# Side-chain swaps in a minibinder against a Lactobacillaceae acetyltransferase

Target, an acetyltransferase from Lactobacillaceae: MFTFDTFFINHLNIALVFPETSHAKPLFDAINQDRDDLSRWMPWAKTTQSIDDEIKFINYARIQNAKSTLFELVIVANNQAVGMIDLHHISPTNKTAELGYWLASQYQGKGIISESVNRLVAFAFNQLNLHKIILQADSENDKSIAVAQRLGFKHEGSLKDQITYQNQFKTLEVFAKFSH

Starting minibinder: MALIFGQKNLDGSITVYLLTEEDVYEVILSDADDIKDAVDVVVEKFGVKRFMAFERPAEGDSKNIPKLLYDKRN

This is the structural model for those sequences.
Amino acid sequence: MFTFDTFFINHLNIALVFPETSHAKPLFDAINQDRDDLSRWMPWAKTTQSIDDEIKFINYARIQNAKSTLFELVIVANNQAVGMIDLHHISPTNKTAELGYWLASQYQGKGIISESVNRLVAFAFNQLNLHKIILQADSENDKSIAVAQRLGFKHEGSLKDQITYQNQFKTLEVFAKFSH
Amino acid sequence: MALIFGQKNLDGSITVYLLTEEDVYEVILSDADDIKDAVDVVVEKFGVKRFMAFERPAEGDSKNIPKLLYDKRN
Repeated sequence: MFTFDTFFINHLNIALVFPETSHAKPLFDAINQDRDDLSRWMPWAKTTQSIDDEIKFINYARIQNAKSTLFELVIVANNQAVGMIDLHHISPTNKTAELGYWLASQYQGKGIISESVNRLVAFAFNQLNLHKIILQADSENDKSIAVAQRLGFKHEGSLKDQITYQNQFKTLEVFAKFSH
Repeated sequence: MALIFGQKNLDGSITVYLLTEEDVYEVILSDADDIKDAVDVVVEKFGVKRFMAFERPAEGDSKNIPKLLYDKRN
């Protein structure tokens, strides 16, 4: 297992690790169990219908990680893959990236996402020399908005009808954190 | 292009992880002086020209994030 970072929180040993095809089954099982909840916010939850679909994403992520165009990590709790966190749309020129994550519902509310985000953002600022990290959330996604607020992201705006999902226009809240 | 991480183990050896577009390699060096030297050995051995390399916290230390050693992406 190729480990990026580790921490202990809420009596859990958490590891952020680089994706391997062996993670596909436990990640798919988590997606399959939580599909309805994940699908409220994440279109890919509807299209990830097999372990093979997750293997294809993992192989894609490994290539992009090697190229530094994506920084995709698996969240492991007590040796079980339970979610993912990433930096995407990485622009070395503009010194920006966007943050994404998901976590199996039984592991939510334990501080795992907040600590993972805090560590990945610190890495982005101090080691990748990025300046601005962007978090975007559906205006109804209270949990993601709470993460942004709790971690000191600044609200930059509300983009009305920015995305179409499930035949509805959705408002997208934009938050950012800055290296100084 | 490659992504490289080095970590000092409890026994004083250094593990270097090399992630390429094709595969992941793990190299354990017992004779390297520090993580930079271990990374230099691995880069030379595998002929890697373009890479980023990082130092991870020592084995058993979970409080620090990886630190940049090299940025040779050009």

All structures and binding outcomes described here were predicted by computation, and none was measured in an assay.

## 1. F5Y/R56E

Predicted affinity for F5Y/R56E was far lower than for the starting design. Binder F5, on the first strand, had lain against target F2, F4 and F18, while loop residue R56 had hydrogen-bonded to the backbone of target T3. The mutant could not be placed reliably. A hydroxyl among the phenylalanines or the charge reversal could have been responsible.

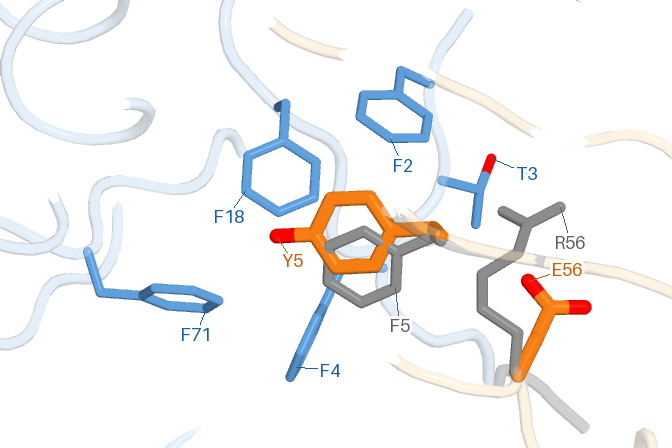
F5Y/R56E laid onto the earlier pose near target F2, T3, F4 and F18, with old side chains gray, new ones orange and target residues blue. Only one of the repeated predictions is pictured each time, with dashes for its possible hydrogen bonds; the text counts only contacts that most of the models share.

## 2. E21R

The calculation strongly disfavored E21R. The binder's loop glutamate had rested against target K67, and with arginine there, no dependable binding arrangement emerged. Repulsion from that lysine was a plausible cause.

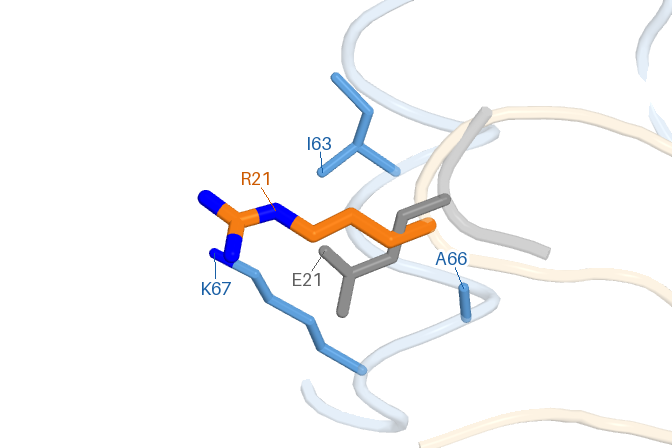
E21R beside target I63, A66 and K67.

## 3. Y17N

With Y17N, predicted binding was much stronger, and this mutant became the best design so far. On the binder's second strand, asparagine kept the tyrosine's contact with target F2. Binder M1 now reached target A66, and binder L19 reached target R62 and N65. Removing the bulky ring may have let the binder settle closer to that helix.

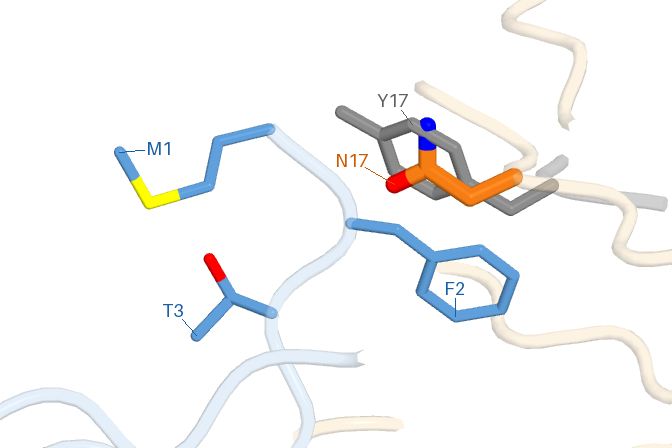
Y17N near target M1, F2 and T3.

## 4. I65S/D71Y

Added to the Y17N design, I65S/D71Y was predicted to be very harmful. Binder I65 had reached from a loop onto target R119, A122 and F123, whereas serine hydrogen-bonded to target D5. Binder M1 also lost target A66 and K67, and binder F54 lost target L128. Binder position 71 made no lasting contact in either form, so the missing isoleucine was the likelier cause, although the swaps were not separated.

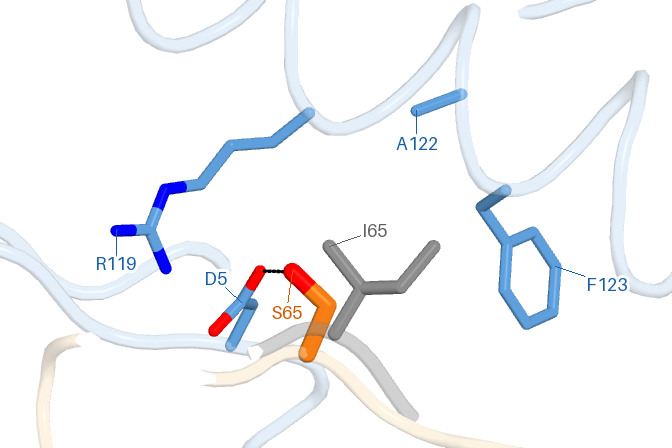
I65S among target D5, R119, A122 and F123.

## 5. E21W/N64F

E21W/N64F gave far lower predicted affinity than the best design so far. Binder E21 had touched target I63 and K67, with a backbone hydrogen bond to target R62. Binder N64, in another loop, had only grazed target D5 and R119. With both replaced by large aromatics, the modelled complex was too uncertain to show which was at fault.

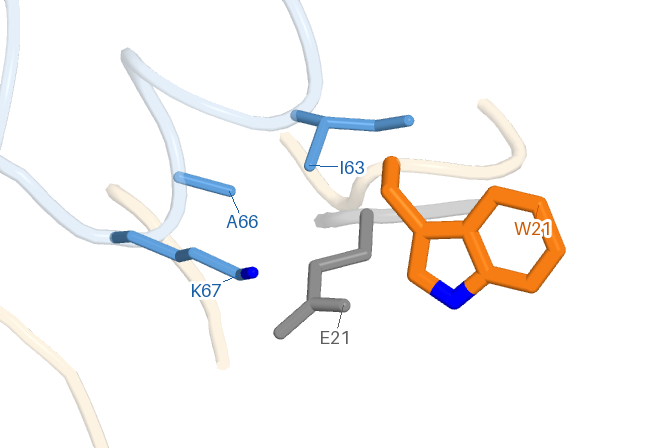
E21W next to target I63, A66 and K67.

## 6. K67Q/L68S

Predicted binding was much weaker after K67Q/L68S, on the binder's fifth strand. Glutamine hydrogen-bonded to target Q127, which the lysine had only brushed. Serine retained the backbone hydrogen bond to Q127 but lost the leucine's packing against it. Farther off, binder M1 left target A66 and K67, and binder E21 left target I63. The added hydrogen bond apparently did not make up for the lost packing.

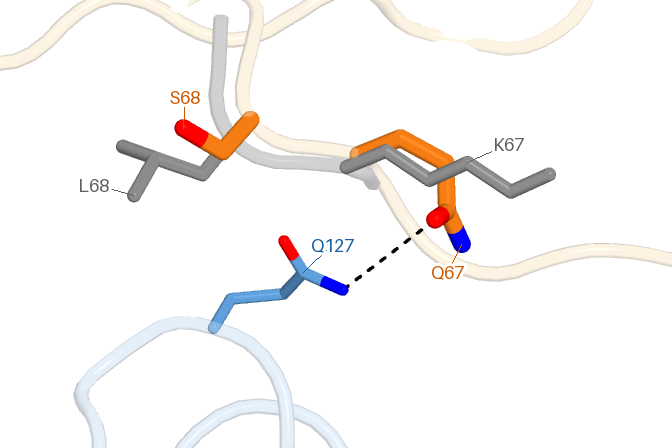
K67Q/L68S alongside target Q127.

## 7. I65K

I65K was heavily disfavored by the calculation. Where isoleucine had covered target R119, A122 and F123, lysine brought a positive charge close to R119. The backbone hydrogen bond from binder S62 to that arginine disappeared, and binder F54 traded target L128 for Q127. Together with the earlier serine mutant, this suggested that the site needed a nonpolar side chain.

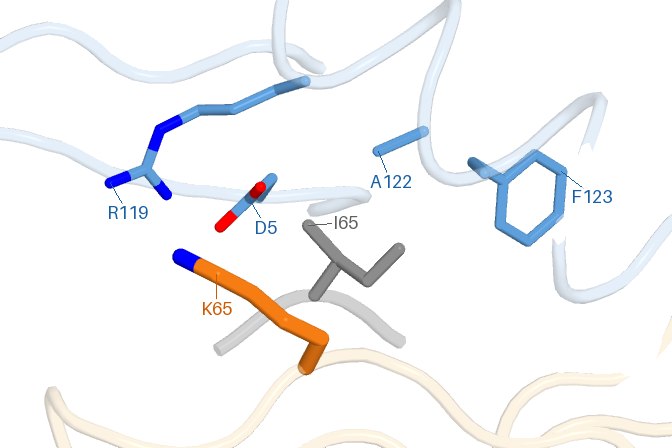
I65K with target D5, R119, A122 and F123.

## 8. L3Q

The swap L3Q lowered predicted affinity sharply. Binder L3, on the first strand, had sat against target F18, and the glutamine mutant had no trustworthy placement. A polar amide was probably a poor substitute for leucine beside that aromatic ring.

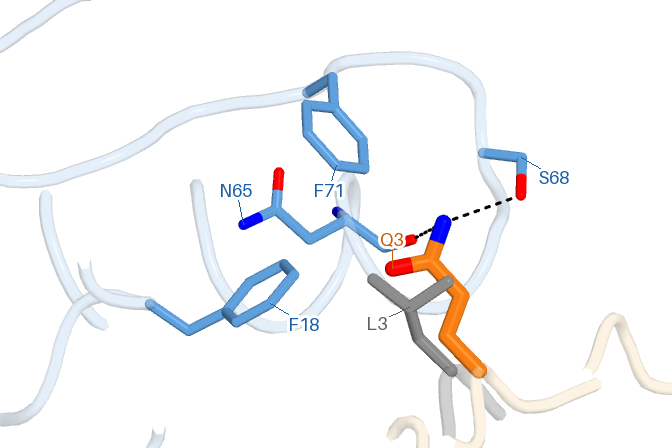
L3Q near target F18, N65, S68 and F71.

## 9. I35V/S62T

I35V/S62T was predicted to be helpful, and both swaps joined Y17N in the best design so far. In the binder's loop, T62 preserved the backbone hydrogen bond to target R119 and added contact with target F7, plausibly through its extra methyl group. Binder E22 lost a backbone hydrogen bond to target R62. Position 35, in the binder's helix, had no persistent target contact before or after. Threonine offered the more visible explanation, but neither swap was tried alone.

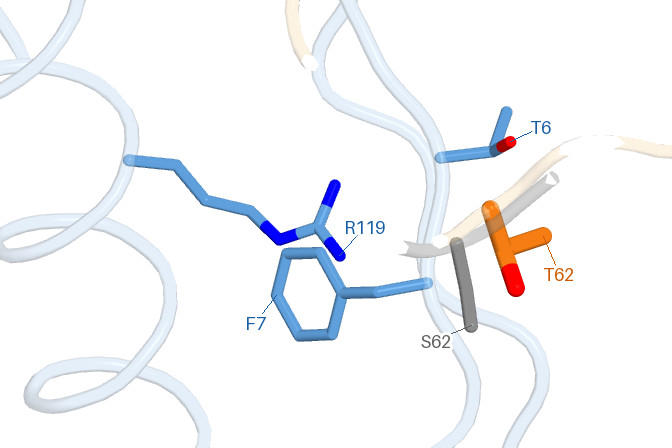
S62T beside target T6, F7 and R119.

## 10. R56T

R56T made predicted binding far weaker. Arginine had leaned on target T3, and threonine instead hydrogen-bonded to that residue's backbone. Elsewhere, binder L19 lost target F18, binder V24 lost target F2, and the backbone of binder E21 lost its hydrogen bond to target R62. The shorter side chain may have drawn the binder out of position.

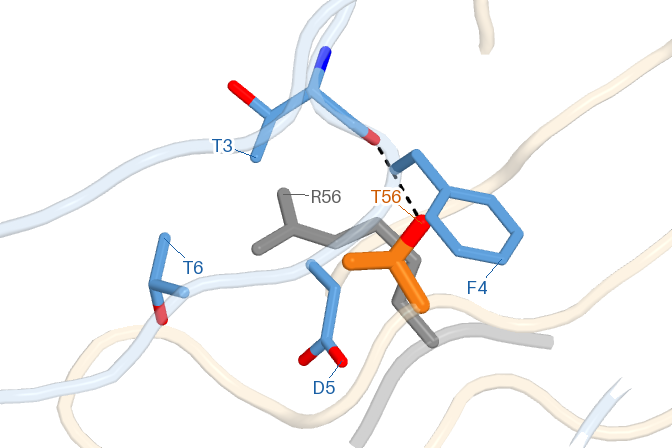
R56T along target T3, F4, D5 and T6.

## 11. L19Y

Predicted affinity was lower with L19Y. Leucine, on the binder's second strand, had bridged target F2, F18, R62, N65 and A66. Tyrosine gave up A66 but reached target P19 and hydrogen-bonded to its backbone. Binder L3 gained target N65 and binder T20 formed a backbone hydrogen bond to target R62, while binder V24 lost target F2. These mixed changes did not clearly explain the decline.

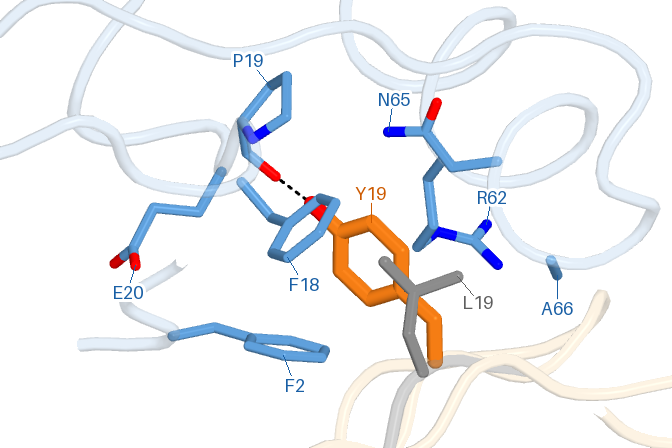
L19Y among target F2, F18, P19, R62, N65 and A66.

## 12. V24S

The calculation favored V24S, which was carried forward with Y17N/I35V/S62T. On the binder's third strand, valine had touched target F2 and R62, whereas serine hydrogen-bonded to R62. Binder A2 gained a backbone-to-backbone hydrogen bond with target A66, and binder L3 met target N65. In exchange, binder L19 lost target F18, and binder E21 lost its backbone hydrogen bond to target R62. A small hydroxyl seemed to suit the arginine better than a nonpolar branch did.

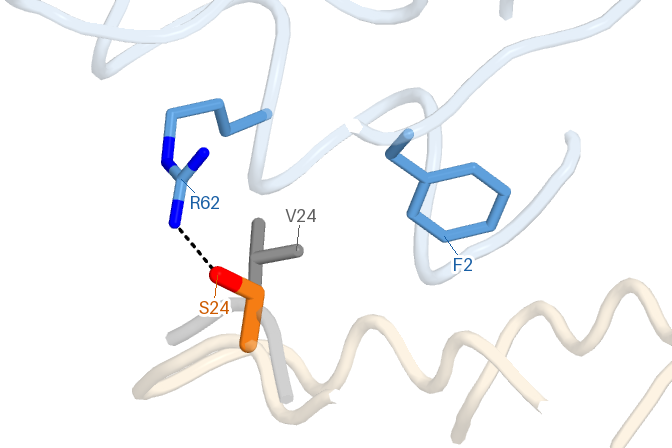
V24S next to target F2 and R62.

## 13. L3F

L3F was predicted to be severely harmful. Binder L3 by then nestled against target F18, N65 and F71, and phenylalanine left the complex without a reliable model. Since glutamine had also fared badly, the site appeared to need leucine's size and shape as well as its nonpolar character.

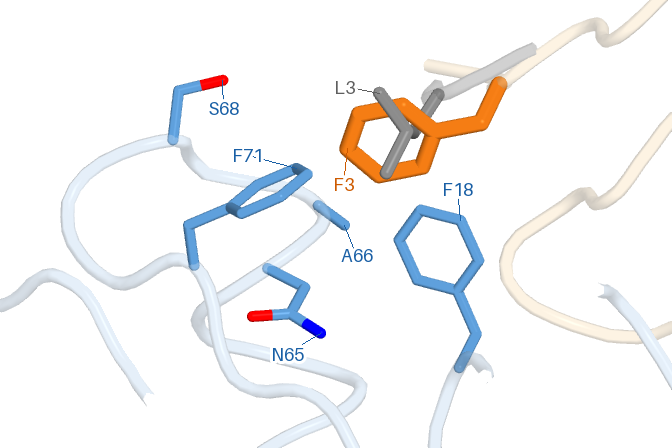
L3F near target F18, N65, A66 and F71.

## 14. R73W

For R73W, predicted binding was much weaker than for the best design so far. Arginine, in the binder's terminal loop, had only skimmed target S68 and P92. Tryptophan lay against target K67 and S68, and binder R56 regained its hydrogen bond to the backbone of target T3. However, binder M1, A2 and L3 lost their respective contacts with target K67, A66 and N65. The large ring may have displaced the binder's N-terminus.

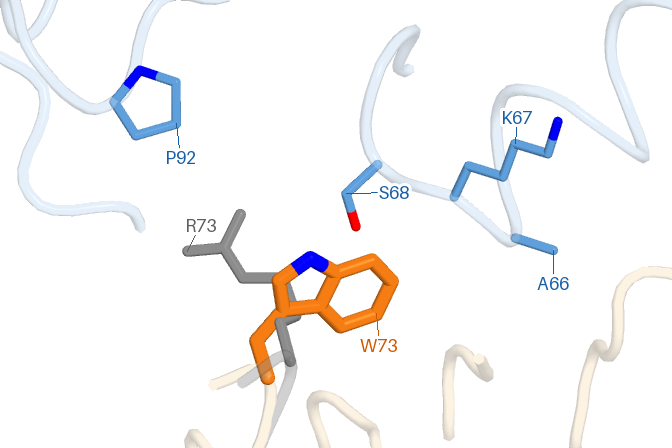
R73W beside target A66, K67, S68 and P92.

## 15. L19Y with S24 present

L19Y, now on the design carrying V24S, was strongly disfavored by the calculation. Tyrosine again hydrogen-bonded to the backbone of target P19. It kept target F2 and R62 and picked up F18, but let go of N65 and A66. Binder A2 lost its backbone hydrogen bond with target A66 and binder L3 lost target F71, although binder R73 gained target S68. In both backgrounds, leucine seemed to fit better against the target helix.

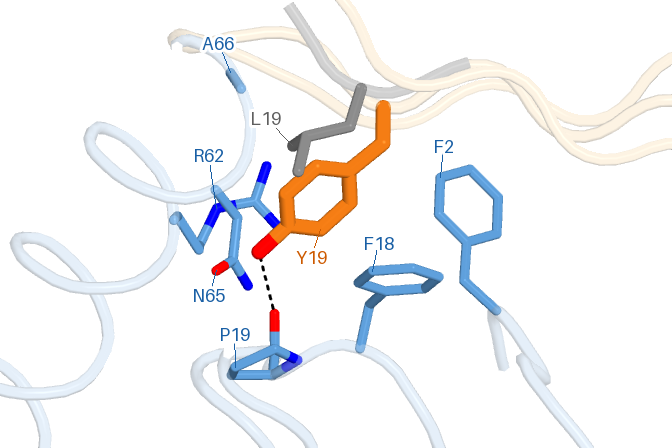
L19Y with target F2, F18, P19, R62, N65 and A66.

## 16. R56E

On its own, R56E left predicted affinity far lower. Arginine had rested on target T3, and the glutamate mutant could not be positioned with confidence. Repulsion from nearby target D5 was possible, but neutral threonine had also done poorly, so arginine's reach may have mattered as well as its charge.

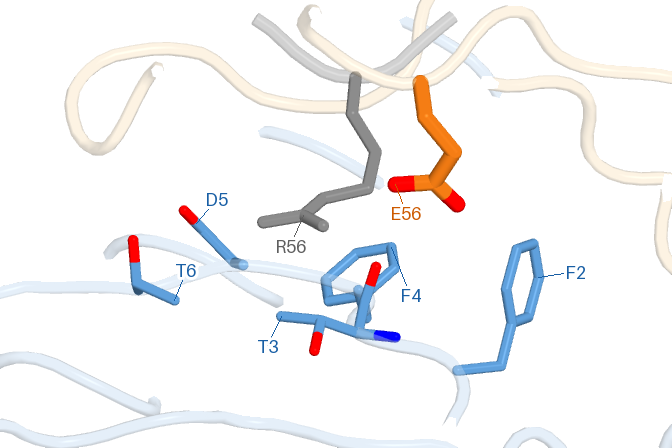
R56E near target F2, T3, F4, D5 and T6.

## The overall best design

The best design carried Y17N/V24S/I35V/S62T. Its interface was modelled with confidence, and its predicted binding was far stronger than that of the start.

Final minibinder: MALIFGQKNLDGSITVNLLTEEDSYEVILSDADDVKDAVDVVVEKFGVKRFMAFERPAEGDTKNIPKLLYDKRN

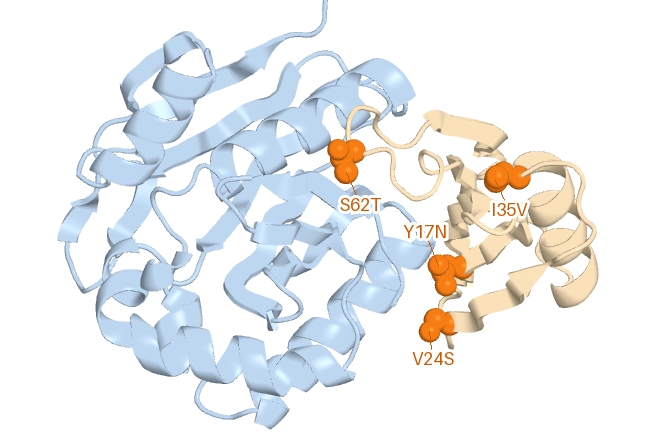
The whole final complex, with the target pale blue, the binder pale orange and the side chains of Y17N/V24S/I35V/S62T as orange spheres.

## What the predictions favored

The predictions favored nonpolar binder side chains against the target's phenylalanines: L3 on F18 and F71, F5 on F2, F4 and F18, and F54, I65 and P66 around F123. Binder L19 linked target F2 to the helix bearing R62, N65 and A66. Backbone hydrogen bonds tied binder A2, T62 and L68 to target A66, R119 and Q127, respectively.

Compact polar residues were preferred at binder positions 17 and 24, with asparagine against target F2 and serine bonding to target R62. Threonine at binder position 62, touching target F7, was favored in combination with I35V. The calculations also supported keeping binder E21, R56 and, less certainly, L68.

On the binder, the predictions argued against positive charge at positions 21 and 65, near target K67 and R119, against a polar amide at 3 or a shorter side chain at 56, and against aromatic rings at 3, 19 and 73. A new hydrogen bond was often not enough when existing packing was lost with it.